# Tuning a minibinder against the molybdopterin synthase sulfur carrier subunit

A phenylalanine on a β-strand was the landmark of this site on the bacterial molybdopterin synthase sulfur carrier subunit. The third helix of a 63-residue minibinder lay against its ring, while the fourth covered neighbouring strand and loop residues. All structures and binding effects described here were predicted by computer rather than measured at the bench.

Target sequence: MSRIAARGMITVDVRFFAVLRERAGGERRRVELPGGSTVAALRAHLRERLPELPEGYAVAVGRAYAASEHVLEDGDEVALIPPVSGG

Starting binder sequence: SRELVRAILDAGPKAKDPEEPRPLLEEFERLYLEGSGMTAQDLLTIYEMYPGVAAAIVLEAAQ

Every mutation was made in the binder, and each mutant was built on and compared with the best design so far.

## 1. Ile46Leu/Ile57Val/Ala61Asp

Ile46, in helix 3, rested on target Phe17, while Ile57 and Ala61, in helix 4, met target Ile81 and Val84 respectively. The mutant was predicted to bind worse and could not be placed reliably on the target. Putting a charge beside the nonpolar Val84 may have contributed.

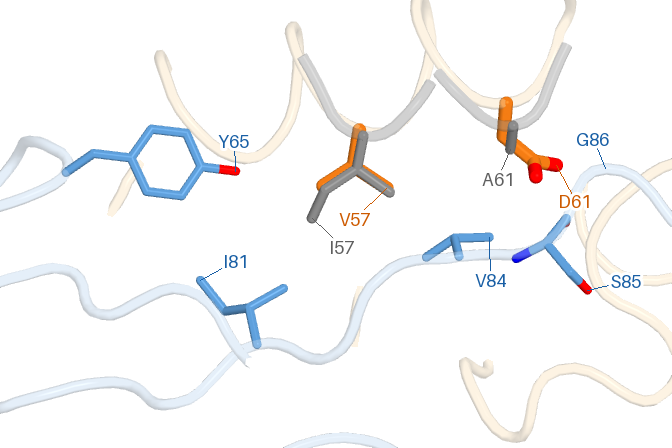
Ala61Asp/Ile57Val near target Tyr65, Ile81 and Val84, with old side chains gray, new ones orange and target residues blue. These views use one predicted model apiece and draw its polar contacts as dashes; the text follows the consensus of the predictions, so the two can differ.

## 2. Tyr50Ser

Tyr50, in the loop between helices 3 and 4, lay against target Ala60, Gly62, Arg63 and Ala79. Serine was predicted to boost binding and was carried forward. It hydrogen-bonded to the Gly62 backbone and still touched Arg63, while binder Ile46 reached target Ile81 and binder Val53 reached target Ala60. Removing the bulky ring probably let both helices settle closer.

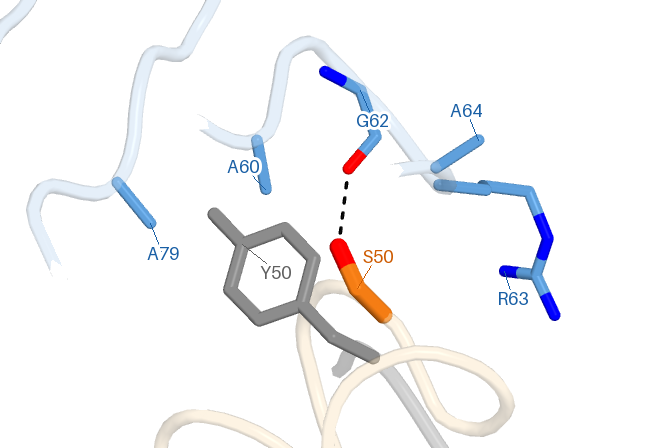
Tyr50Ser beside target Ala60, Gly62, Arg63 and Ala79.

## 3. Val53Met/Ile57Met

In helix 4, Val53 contacted target Ala60, Ala64 and Tyr65, and Ile57 contacted target Ile81. Two methionines here were predicted to diminish binding sharply. Met57 kept Ile81, but Met53 traded Ala64 and Tyr65 for target Ala79 and Ile81. Binder Asp42 and Ser50 lost their hydrogen bonds to the target backbone, suggesting that the longer side chains displaced the binder.

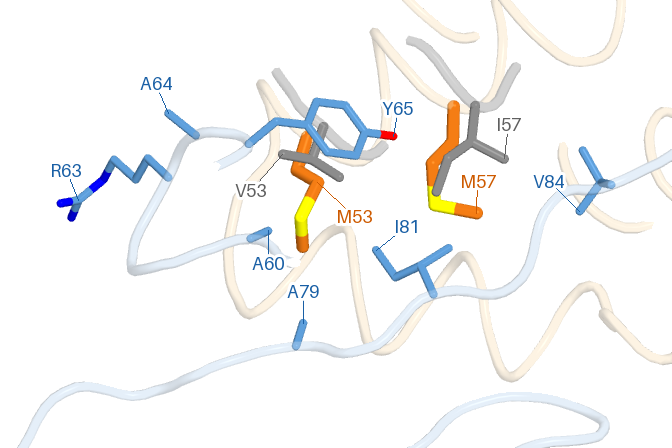
Val53Met/Ile57Met among target Ala60, Tyr65, Ala79 and Ile81.

## 4. Met38Leu/Pro51Met

Met38, in the loop before helix 3, covered target Ala18 and Val84; Pro51, at the start of helix 4, touched target Arg63. Binding was predicted to worsen. Leu38 retained both contacts, whereas Met51 found no lasting partner. Binder Met49 gained target Phe17, and the Ser50 hydrogen bond moved from target Gly62 to Arg63. The rigid proline may have helped shape this turn.

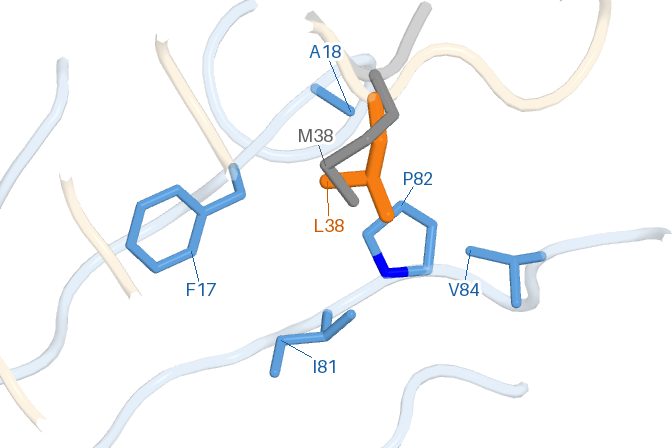
Met38Leu near target Phe17, Ala18 and Val84.

## 5. Gly37Gln/Val53Lys

The loop residue Gly37 grazed target Ala18, and Val53 sat against target Ala60, Ala64 and Tyr65. This mutant was predicted to bind far worse, with no dependable binding geometry. A long, charged lysine probably suited that largely nonpolar patch poorly, though losing glycine could also have strained the loop.

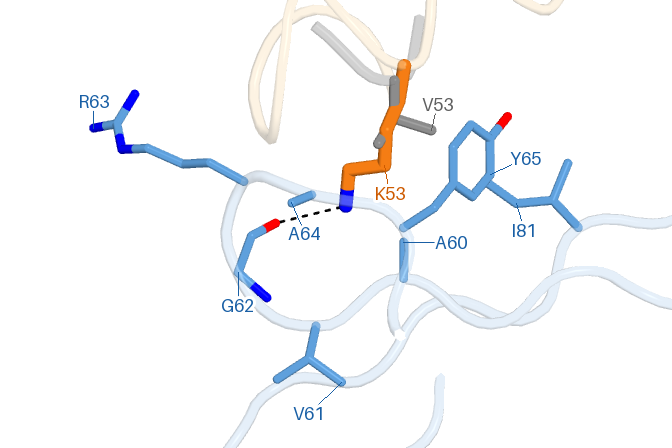
Val53Lys facing target Ala60, Ala64 and Tyr65.

## 6. Met38Ser/Val53Pro

Met38 spanned target Ala18 and Val84, while Val53 met target Ala60, Ala64 and Tyr65. Together the mutations were predicted to diminish binding greatly. Ser38 only brushed target Arg21, and Pro53 kept Ala64 and Tyr65 but not Ala60. Lost hydrophobic coverage was a likely cost, and proline may also have disturbed helix 4.

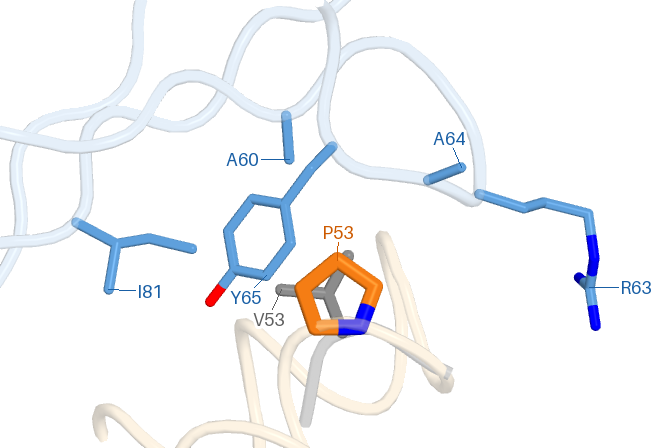
Val53Pro beside target Ala60, Ala64 and Tyr65.

## 7. Leu4Glu/Ile57Ala

Leu4, in helix 1, had no persistent target contact; Ile57 leaned on target Ile81. Much worse binding was predicted, and the binder's placement became uncertain. Alanine may have been too short to cover Ile81, or glutamate may have unsettled the binder's own fold.

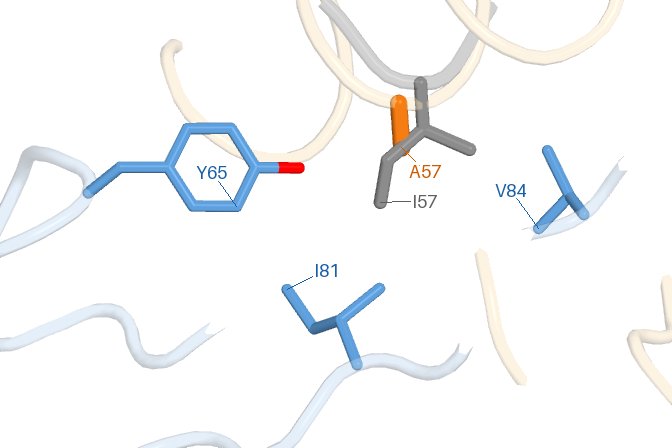
Ile57Ala opposite target Tyr65, Ile81 and Val84.

## 8. Met38Ile/Ile46Tyr

Met38 lay over target Ala18 and Val84, and Ile46 bridged target Phe17 and Ile81. The double mutant was predicted to bind far worse. No trustworthy complex emerged, perhaps because tyrosine crowded the middle of the interface or the branched isoleucine fitted the loop poorly.

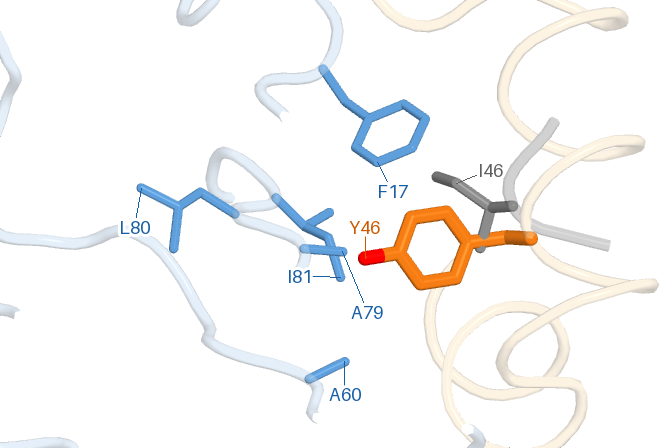
Ile46Tyr near target Phe17, Ala79 and Ile81.

## 9. Leu33Phe/Ile57Asn

Leu33, in helix 2, skimmed target Val84, while Ile57 pressed on target Ile81. Replacing them was predicted to diminish binding severely. Phe33 made fuller contact with Val84, but Asn57 only grazed target Tyr65, Ile81 and Val84. A polar amide was probably a poor match for this hydrophobic surface.

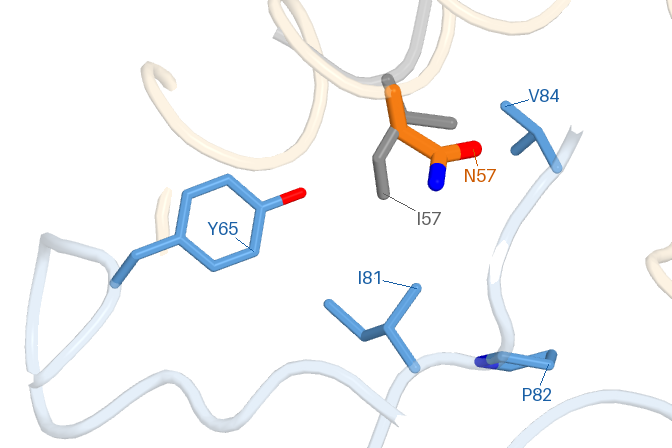
Ile57Asn amid target Tyr65, Ile81 and Val84.

## 10. Met38Val/Asp42Ile

Met38 touched target Ala18 and Val84. Asp42, in helix 3, lay on target Phe17, hydrogen-bonded to the Ala18 backbone and formed a salt bridge with target Arg21. The mutant was predicted to bind much worse, and its position was unresolved. Isoleucine could supply neither polar interaction, a plausible cost alongside the shorter reach of Val38.

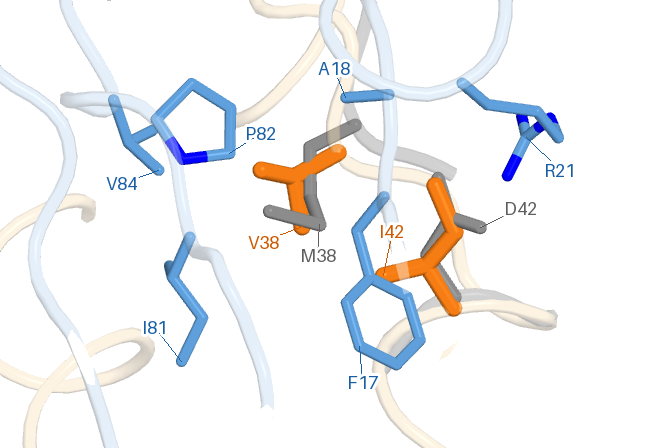
Met38Val/Asp42Ile, laid onto the earlier design's pose, near target Phe17, Ala18, Arg21 and Val84.

## 11. Asp42Ser/Ile46Phe

Both original residues touched target Phe17, with Asp42 also engaging target Ala18 and Arg21, and Ile46 target Ile81. Predicted binding diminished steeply, leaving no credible docked arrangement. Serine removed the charge that had paired with Arg21, and phenylalanine may have been too bulky for position 46.

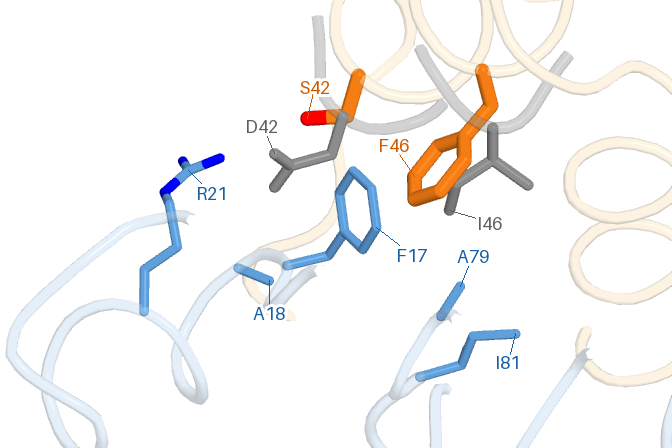
Asp42Ser/Ile46Phe around target Phe17, Arg21 and Ile81.

## 12. Val53Ala/Ile57Val

Val53 nestled against target Ala60, Ala64 and Tyr65, and Ile57 against target Ile81. With both shortened, the mutant was predicted to bind better and became the best design so far. Ala53 kept Tyr65, and Val57 lightly touched target Tyr65, Ile81 and Val84. Binder Met49 gained target Phe17 and Ala79, and Ser50 added a hydrogen bond to the target Arg63 backbone, although Asp42 lost its bond to target Ala18.

Smaller nonpolar side chains probably let the binder reseat itself. Ile57Val had also appeared in mutant 1, but neither mutation was tested alone.

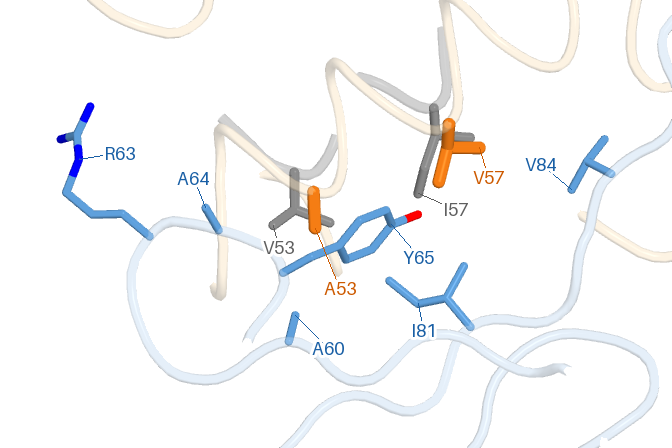
Val53Ala/Ile57Val facing target Ala60, Tyr65, Ile81 and Val84.

## 13. Met49Val

Met49, at the end of helix 3, stretched across target strand residues Arg15, Phe17, Glu77 and Ala79. Valine was predicted to diminish binding. Of those contacts it kept only Glu77, and binder Pro51 lost target Arg63. This single mutation suggested that methionine's flexible reach helped it cover the sheet.

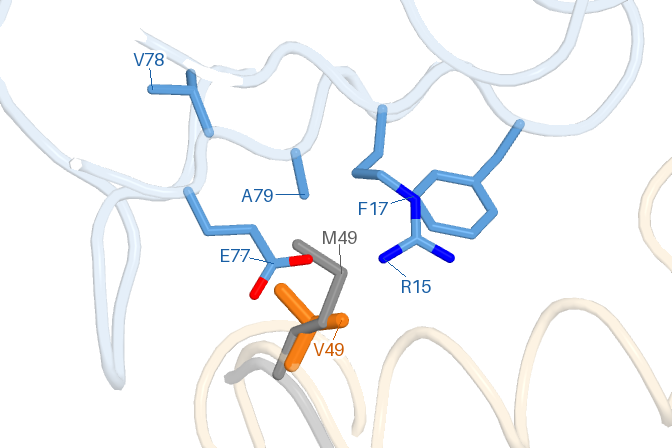
Met49Val over target Arg15, Phe17, Glu77 and Ala79.

## 14. Met49Phe/Ser50Met

Met49 covered that same strand surface, while Ser50 hydrogen-bonded to the backbone of target Gly62, Arg63 and Ala64. Far worse binding was predicted. Phe49 retained only target Arg15, and Met50 lay against target Ala60, Gly62, Glu77, Val78 and Ala79. Binder Ile46 lost target Ile81, and binder Glu60 lost its hydrogen bond to target Val84. The new packing apparently could not replace serine's hydrogen bonds and the fit of Met49.

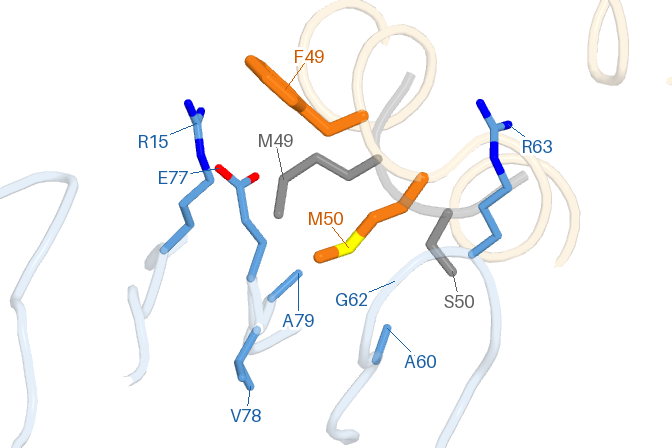
Met49Phe/Ser50Met near target Arg15, Gly62, Glu77 and Ala79.

## 15. Leu33Tyr/Ala53Ile/Glu60Asp

Leu33 now lacked a stable target contact, and Ala53 met target Tyr65. Glu60, in helix 4, touched target Pro83 and Val84 and hydrogen-bonded to the latter's backbone. The mutant was predicted to bind worse.

Tyr33 grazed target Glu22, Asp60 scarcely reached Val84, and Ile53 added target Ala60, Arg63 and Ala64. Binder Phe28 and Tyr32 gained Val84, and binder Ser36 formed a backbone hydrogen bond with target Val19. However, Met49 lost target Glu77, and Ser50 lost its bonds to target Gly62 and Ala64. The hydrogen bonds lost at positions 50 and 60 may have outweighed the gains.

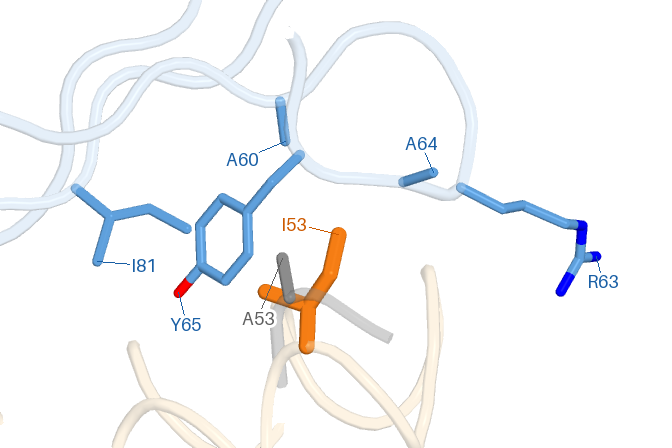
Ala53Ile beside target Ala60, Arg63, Ala64 and Tyr65.

## 16. Gly12Ile/Pro21Leu/Ser36Thr

Binder Gly12 in helix 1, Pro21 in helix 2 and Ser36 in the following loop made no sustained target contact. The mutations were predicted to boost binding greatly and were kept. Ile12 and Leu21 stayed off the interface, Thr36 brushed target Val84, and Ser50 lost its packing against target Arg63. These contacts did not explain the gain; replacing glycine and proline may have stabilized the helices.

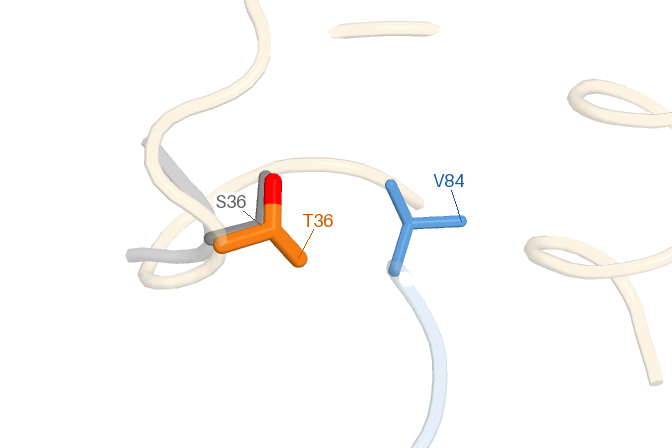
Ser36Thr next to target Val84.

## What the target wanted

Mutant 16 was the best design overall, carrying Gly12Ile/Pro21Leu/Ser36Thr/Tyr50Ser/Val53Ala/Ile57Val. It was predicted to bind far better than the starting design, with a confidently modelled interface.

Final binder sequence: SRELVRAILDAIPKAKDPEELRPLLEEFERLYLEGTGMTAQDLLTIYEMSPGAAAAVVLEAAQ

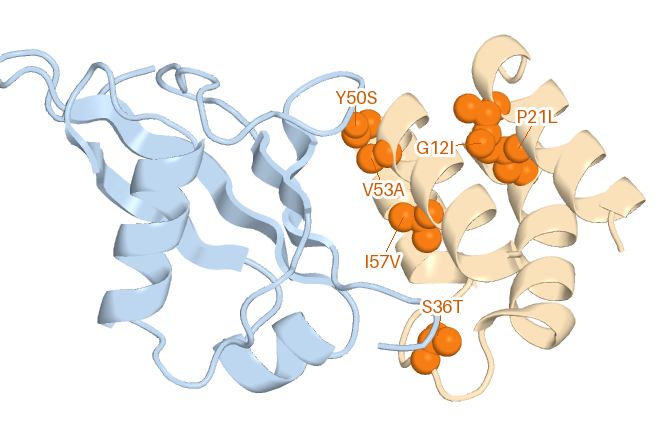
The final complex, with the target pale blue, the binder pale orange and side chains that differ from the start as orange spheres.

The predictions favored a hydrophobic core of aliphatic binder residues: Met38 over target Ala18 and Val84, Ile46 between target Phe17 and Ile81, and Met49 across the strands, with Thr45 also on Phe17. In helix 4 they favored small nonpolar side chains, with Ala53 and Ala56 on target Tyr65 and valine at 57.

Polar anchors surrounded this core. Binder Asp42 paired with target Arg21, the small Ser50 bonded to the backbone of target Gly62 through Ala64, and binder Gly52 and Glu60 bonded to the backbones of target Arg63 and Val84 respectively.

The predictions disfavored valine at 49 and bulk at 50. On the weaker evidence of combined mutations, they also argued against replacing Met38 or Asp42, shortening Glu60, or using aromatics at 46 or 49, larger residues or proline at 53, and alanine, asparagine or methionine at 57.